Researcher: The target is a cupin domain-containing protein from Azospirillum, possibly just one domain of it. What is the site like?

Modeller: It spans strands and loops, mixing hydrophobic patches with charged side chains. All structures and binding outcomes here are computed, not measured.

Researcher: The target sequence is: MSTLTVIENTADADVFTSSKLYPTAIAPTTPEVRVHVVHRSEDTGHTAGVWELTVGKCRLERTVDEVFVLLSGVWVLTADDGTVTTLRAGDTALLPKGWKGIGEVVETVRKVYATFPSRA

The starting binder, a nanobody, is: QVQLQESGGGLVQAGGSLRLSCAASERISSFFAMGWFRQGPGKEREFAAAIDLITGRTYYADSVKGRFTISRDNDKNTVYLQMNSLKPDDTAVYYCAADKIYLGNPRTHEASFAYWGQGTQVTVSS

Folding the sequences together gives this model.
């Protein structure tokens, strides 16, 4: 029998056990990422979880399609073509595989995400 | 505590082949990525190959592309690096690396990996 999984008050829940400098952080900024994985399927590669990134800039080169809801914070995404999108709490986005650009966290962001891998 | 154990290094003549193994102390399905870095004599450690353990996608440094192949065996909790057409410039200590944090970006930089093995020496003679 499959078990229902619930994170109560996800916007405020303390679900993280560790953090690390975002690997593509842009100096001098030092954004740190924290992740709580809720779902990971070995068969499909689908994942879902809660993700947090602190203030700073990162280079992003997306390898999966990702749908997410931003629960808190302000995140400014500047695509390589110059298109700027500002995301705030309550926004839902699809960040497609192959999207490239700069992500600037202006206020620490927390999101609930799901990913849909596709093979190249 | 995650532990990574490399094996399969050794001395080989130029043009030869070796297969490196990296065994993890827990199931590799708990990782989002694993990879191989190398450090040659007098050089900084550099990226060689990585595998995204969610998508199966593989990444290679230009200097090894077409000659090295990274693969995995979930049942044995092991990632492999098959190295063909070896050159003296491939002489290095090869390090296995792994990480448990979702990123959704390519994992070709040392900062992408939190866990590291002790390394295994590969020496390619001319």
């Amino acid at each position: 029998m499959s078990t229902l999984t619930v994170i109560e008050n996800t916007a405020d829940a303390d679900v993280f056990t560790s953090s690390k400098l975002y690997p593509t952080a842009i100096a001098p900024t030092t954004p740190e990422v924290r992740v709580h994985v809720v779902h990971r399927s070995e068969d499909t590669g689908h994942t879902a979880g809660v993700w947090e990134l602190t203030v700073g800039k990162c280079r992003l080169e997306r390898t999966v399609d990702e749908v997410f809801v931003l629960l808190s914070g302000v995140w400014v995404l500047t695509a390589d073509d110059g298109t700027v999108t500002t995301l705030r709490a309550g926004d839902t986005a699809l960040l497609p595989k192959g999207w490239k650009g700069i992500g600037e966290v202006v206020e620490t962001v927390r999101k609930v995400y799901a990913t849909f891998p596709s093979r190249a | 505590q995650v532990q990574l154990q490399e094996s399969g290094g050794g001395l080989v003549q130029a043009g030869g082949s070796l297969r490196l193994s990296c065994a993890a102390s827990e199931r590799i399905s708990s990782f989002f990525a694993m990879g191989w870095f190398r450090q040659g004599p007098g050089k900084e450690r550099e990226f060689a190959a990585a595998i995204d353990l969610i998508t199966g996608r593989t990444y290679y440094a230009d200097s090894v592309k077409g000659r090295f192949t990274i693969s995995r065996d979930n049942d044995k909790n092991t990632v492999y690096l098959q190295m063909n057409s070896l050159k003296p410039d491939d002489t290095a200590v090869y390090y296995c690396a792994a990480d448990k944090i979702y990123l959704g970006n390519p994992r070709t930089h040392e900062a992408s990996f939190a866990y590291w093995g002790q390394g295994t020496q590969v020496t390619v003679s001319s």

Numbering runs sequentially along each chain, without an antibody scheme. Would the binder mutations T55D, Y59I and F113L strengthen its grip on the target?

Modeller: No, the predicted grip weakens, so the starting design remains the incumbent, our best so far. Thr55 and Tyr59 in CDR2 only graze the target, around its Val64 and Thr63, as does Phe113 in CDR3 at target Lys20. The mutant has no reliable placement, and such light contacts don't explain the loss.

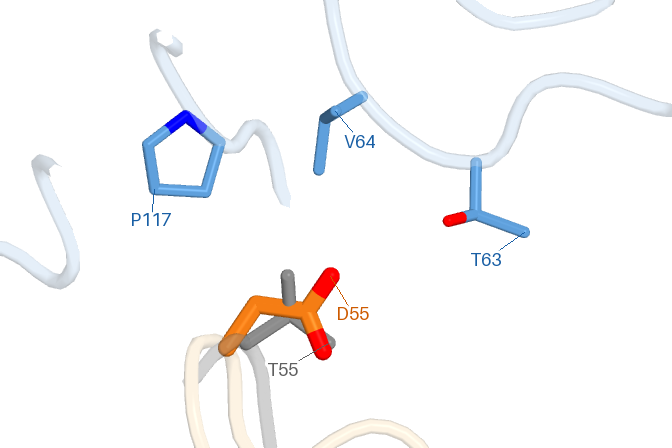
T55D is overlaid on the earlier pose near Thr63, Val64 and Pro117, with the old side chain gray, the new one orange and target residues blue. In every panel, a dashed line is a polar contact in that particular model; the description keeps to bonds found in a majority of the models.

Researcher: Any binding penalty from D99S?

Modeller: Yes, a predicted penalty, and the incumbent stays. Asp99 in CDR3 forms a salt bridge with target Lys20. Serine is shorter and uncharged, so losing that pairing is the likely cause, although how the mutant sits is uncertain.

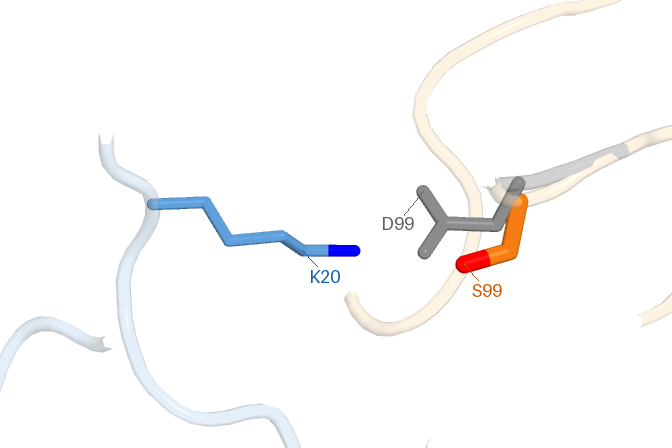
D99S is overlaid on the earlier pose beside target Lys20.

Researcher: Predict the consequence of I54Y, I101W and H109G for target engagement.

Modeller: Probably weaker engagement, so none is kept. Ile54 in CDR2 rests against target Arg40, Gly45 and Thr47. In CDR3, Ile101 lies against target Lys20, Val33 and Val35, while His109 skims Pro23. Bulky aromatics may crowd the spaces the isoleucines fill, but no dependable complex emerges to show it.

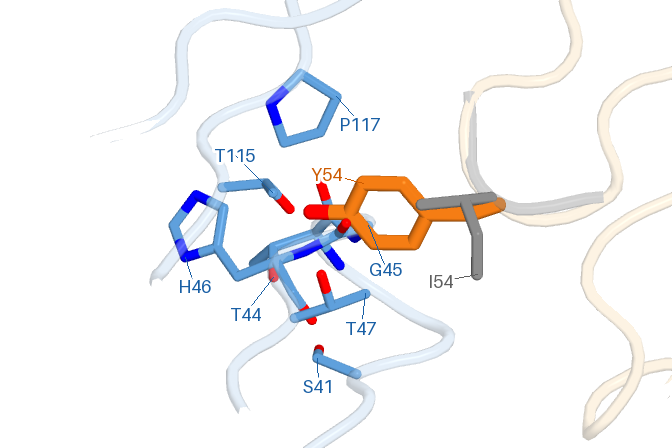
I54Y is overlaid on the earlier pose near target Gly45, His46 and Thr47.

Researcher: Would F31I with P106D tighten the grip?

Modeller: No, it is expected to loosen, and the incumbent stands. Phe31 in CDR1 hydrogen-bonds through its backbone to target Arg40, and Pro106 in CDR3 sits against target Glu61 and Thr63. Aspartate could repel Glu61 and sacrifice proline's rigidity, but the new arrangement is unresolved and either mutation could be responsible.

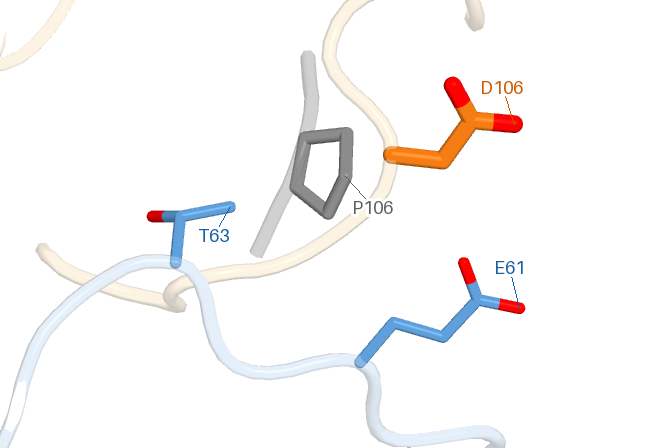
P106D is shown with target Glu61 and Thr63.

Researcher: Does F32A carry a binding penalty?

Modeller: None is predicted, and no bonus either, so Phe32 stays. Its ring in CDR1 leans on target Val37, whereas alanine just brushes Arg40. Binder Tyr102 also loses its hydrogen bonds to target Arg62 and Glu66 and its packing against Glu66. These contacts appear dispensable in this design.

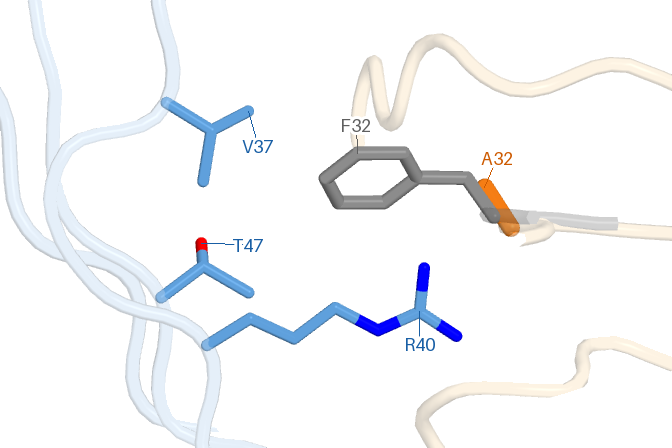
F32A is shown with target Val37, Arg40 and Thr47.

Researcher: What should N105Q and S112F do to engagement?

Modeller: Probably strengthen it, making this the new incumbent. Both are in CDR3. Gln105 keeps asparagine's hydrogen bond to the backbone of target Glu61, and trades a hydrogen bond to Tyr22 for packing against Tyr22 and Leu60. Phe112 retains serine's backbone bond to target Lys20 and contact with Pro23, while also reaching Thr24. Binder Leu103 gains contact with target Val33. Broader packing plausibly helps, though neither mutation can be credited alone.

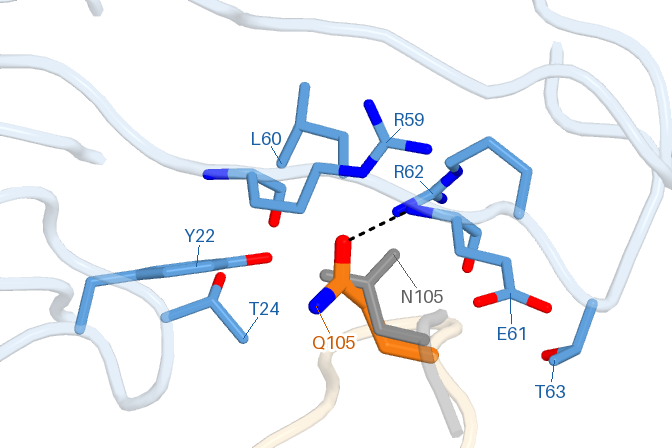
N105Q is shown with target Tyr22, Leu60 and Glu61.

Researcher: Would D52L and F112I strengthen the binder's hold?

Modeller: No, the computed hold is far weaker, and both are dropped. Asp52 in CDR2 has only marginal contact with target Thr63, while Phe112 covers target Pro23 and Thr24. Branched isoleucine might fit that surface poorly, or losing aspartate might disturb CDR2. Without a trustworthy structure, both remain guesses.

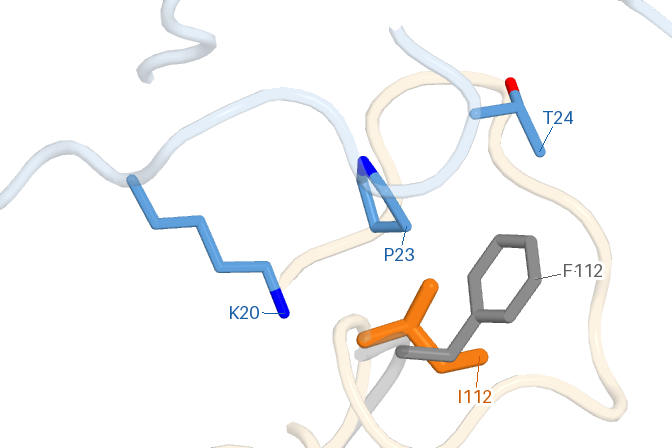
F112I is overlaid on the earlier pose near target Lys20, Pro23 and Thr24.

Researcher: Any penalty from R27F, F31L and Y102V?

Modeller: Yes, a large predicted one, so the incumbent holds. In CDR1, Arg27 has no lasting contact and Phe31 bonds to target Arg40 through its backbone. Tyr102 in CDR3 hydrogen-bonds to target Arg62 and Glu66 and nestles against Tyr113 and Thr115. Valine lacks that reach and the hydroxyl, which may matter, but the mutations are confounded and the mutant cannot be placed reliably.

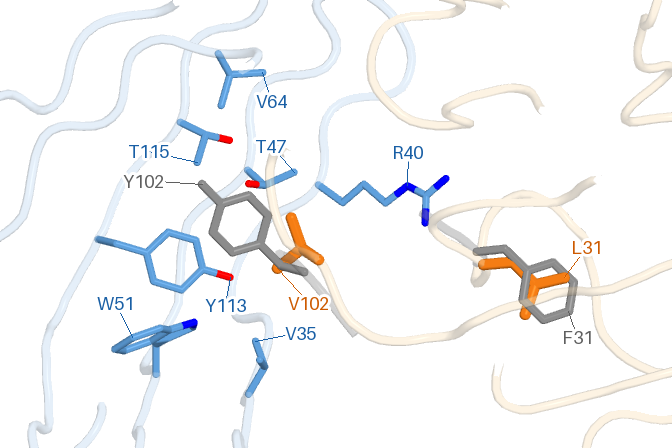
Y102V and F31L are shown with target Arg40, Trp51, Tyr113 and Thr115.

Researcher: Predict the effect of Q105D on engagement.

Modeller: Probably much weaker engagement, so Gln105 is retained. Glutamine lies along target Tyr22 and Leu60 and hydrogen-bonds to the Glu61 backbone. The mutant's position is uncertain, but aspartate is shorter, has no side-chain hydrogen-bond donor and brings negative charge near Glu61. Any of these could hurt.

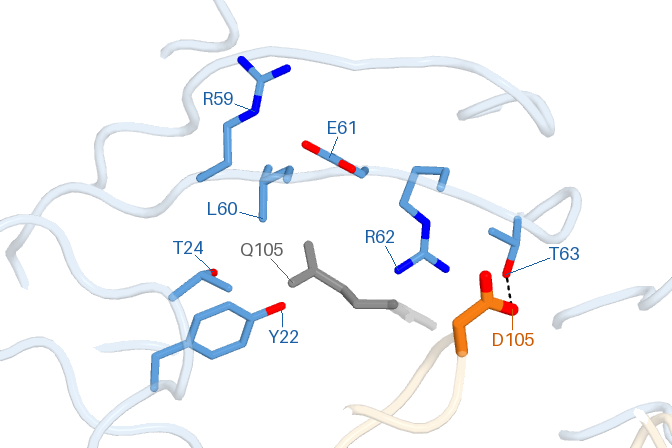
Q105D is shown with target Tyr22, Leu60, Glu61 and Arg62.

Researcher: Would S30K, Y102R and F113L improve the grip?

Modeller: No, the modelled grip is far weaker, and the incumbent is unchanged. Binder Ser30 and Phe113 merely skim target Arg40 and Lys20, respectively. Tyr102 is more involved, contacting target Arg62, Glu66, Tyr113 and Thr115. New positive charges near Arg40 and Arg62 could be repelled, though there is no convincing complex to confirm that.

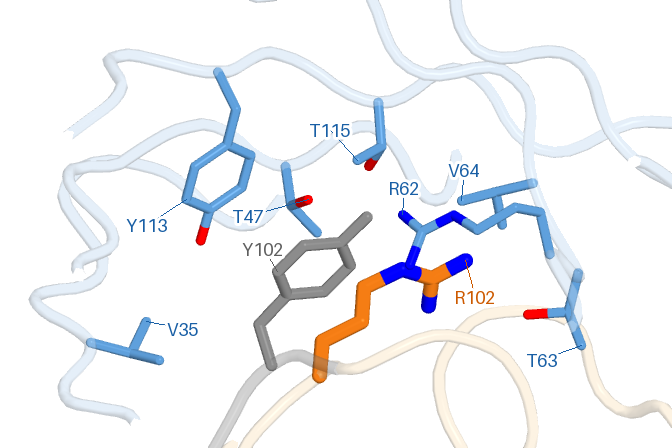
Y102R is overlaid on the earlier pose near target Arg62, Tyr113 and Thr115.

Researcher: Is there a binding cost to A114S?

Modeller: None; it's a predicted bonus, and Ser114 joins the incumbent. This CDR3 position only grazes target Lys20, before and after. Serine adds a hydroxyl, but the contacts don't account for the gain.

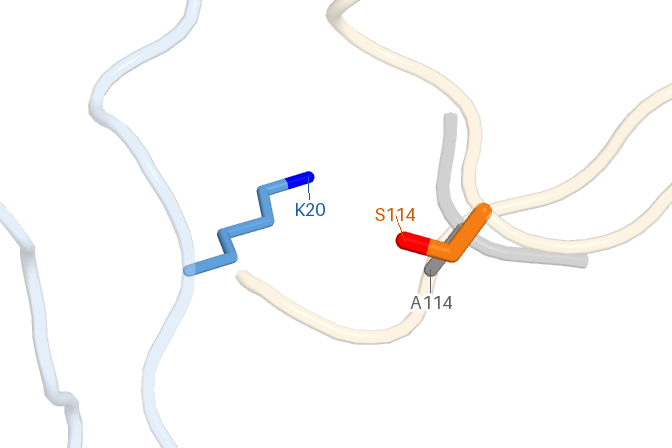
A114S is shown with target Lys20.

Researcher: How should L103F with Q105N affect engagement?

Modeller: It probably weakens, so neither is kept. In CDR3, Phe103 preserves leucine's contacts with target Tyr22, Pro23, Val33 and Arg62, adding contact with Lys20 and a backbone bond to Tyr22. Asn105 bonds to the target's Arg59 backbone but gives up glutamine's contacts with Tyr22, Leu60 and Glu61. Elsewhere, binder Arg27 gains a salt bridge to target Glu42, and binder Ala111 a backbone bond to Lys20. The losses at 105 may outweigh those gains, though Phe103 could also be at fault.

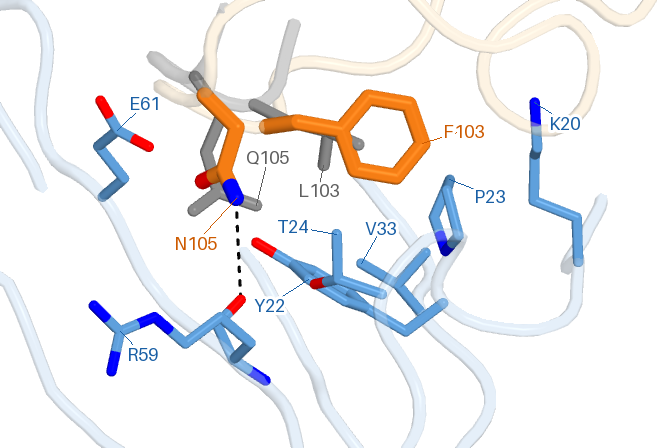
Q105N and L103F are shown with target Tyr22, Pro23, Val33, Arg59 and Glu61.

Researcher: Would F32V, G104S and F112M strengthen binding?

Modeller: No, predicted binding falls sharply, leaving the incumbent in place. Phe32 meets target Val37, Phe112 meets Pro23 and Thr24, and Gly104 in CDR3 bonds backbone to backbone with target Thr63. Even a small side chain might obstruct that close approach. However, the mutant's placement is unclear, and G104S isn't isolated.

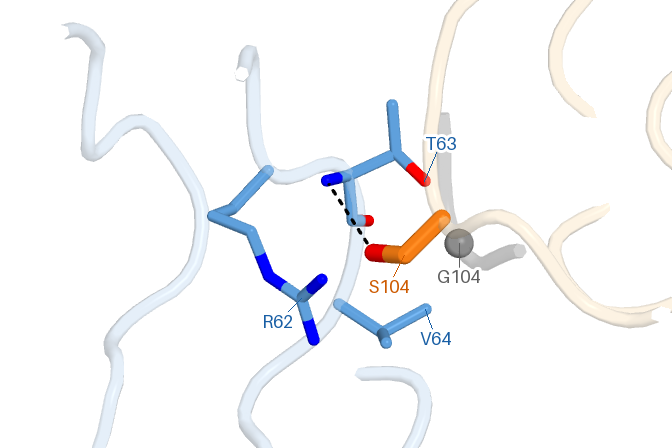
G104S is shown with target Arg62, Thr63 and Val64.

Researcher: Any binding penalty from I54L?

Modeller: None; the prediction is a bonus, and this design becomes the incumbent. Leucine keeps isoleucine's contacts with target Gly45 and Thr47 but exchanges Arg40 for His46. Binder Phe32 now reaches Thr47 too. Leucine is the same size but branches farther from the backbone, so a better match of shape is the likely reason.

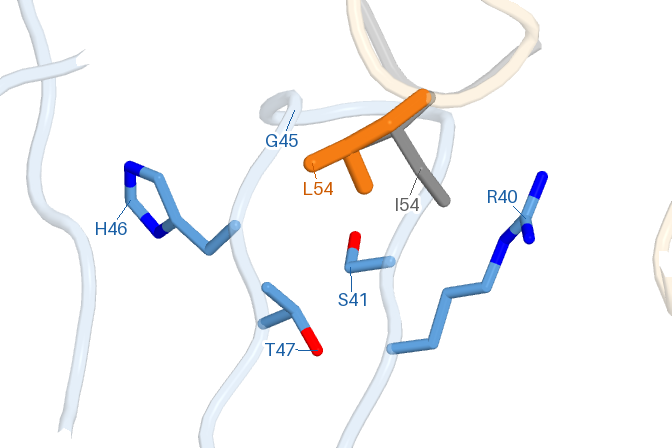
I54L is shown with target Arg40, Gly45, His46 and Thr47.

Researcher: Predict what S29G, Q105D and F112S do to engagement.

Modeller: Probably weaken it, so the incumbent stays. Gly29 in CDR1 keeps the backbone bond to target Arg40. Ser112 loses target Thr24, retains Pro23 and makes a backbone bond to Lys20. Asp105 still hydrogen-bonds to target Tyr22 and gains a salt bridge with Arg62, but loses glutamine's packing and its bonds to Thr24 and the Glu61 backbone. Binder Phe32 and Asn74 also let go of target Thr47 and Glu42, respectively. Given its earlier result alone, Q105D is the main suspect.

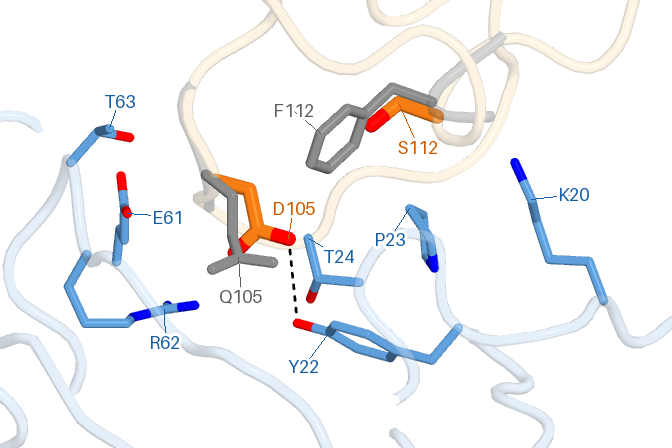
Q105D and F112S are shown with target Lys20, Tyr22, Pro23 and Arg62.

Researcher: Would S29G, R107F and F112S strengthen the grip?

Modeller: Yes, predicted binding strengthens, and all three enter the incumbent. Gly29 again keeps its bond to target Arg40, while Ser112 trades packing against Pro23 and Thr24 for a backbone bond to Lys20. Position 107 in CDR3 has no persistent contact as either residue. Framework Arg72 gains a salt bridge with target Glu42, and Gln105 adds a bond to the target's Arg59 backbone and packing against Glu61. Meanwhile, binder Phe32 loses target Thr47, and binder Asn74 and Tyr102 lose hydrogen bonds to Glu42 and Arg62, respectively. The benefit may be indirect, and no single mutation can claim it.

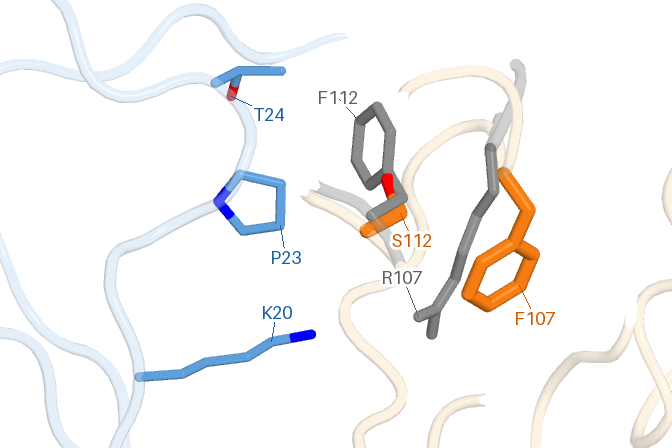
F112S and R107F are shown with target Lys20, Pro23 and Thr24.

Researcher: Which design is best overall?

Modeller: That one, which is predicted to bind far better than the start, with a confidently modelled interface. It carries S29G, I54L, N105Q, R107F and A114S, with position 112 back to serine.

Its sequence is: QVQLQESGGGLVQAGGSLRLSCAASERIGSFFAMGWFRQGPGKEREFAAAIDLLTGRTYYADSVKGRFTISRDNDKNTVYLQMNSLKPDDTAVYYCAADKIYLGQPFTHEASFSYWGQGTQVTVSS

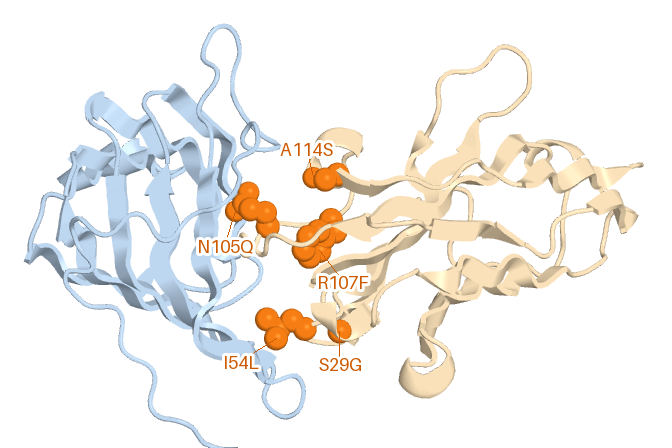
The whole final complex is shown with the target pale blue, the binder pale orange and side chains that differ from the start as orange spheres.

Researcher: What does this target want from a binder?

Modeller: The predictions favor an interface carried mainly by CDR3. They favor an acidic residue at 99 to pair with target Lys20, and glutamine's long, neutral amide at 105 to lie against target Leu60 and bond to the neighboring backbone. Leu103 covers target Tyr22, Pro23 and Val33, while Gly104 and Pro106 fit closely around Thr63. Keeping those three, along with Ile101 and Tyr102, looks prudent, although they change only in combinations.

Outside CDR3, the predictions favor leucine at 54, against target Gly45, His46 and Thr47, while the CDR1 backbone holds target Arg40. Serine is favored at 114 for unclear reasons, and an aromatic ring seems optional at 32 and 112.

The clearest things to avoid are aspartate at 105 and loss of the charge at 99. More tentatively, avoid bulky aromatics at 54 and 101, a side chain at 104, and an acid at 106 beside target Glu61.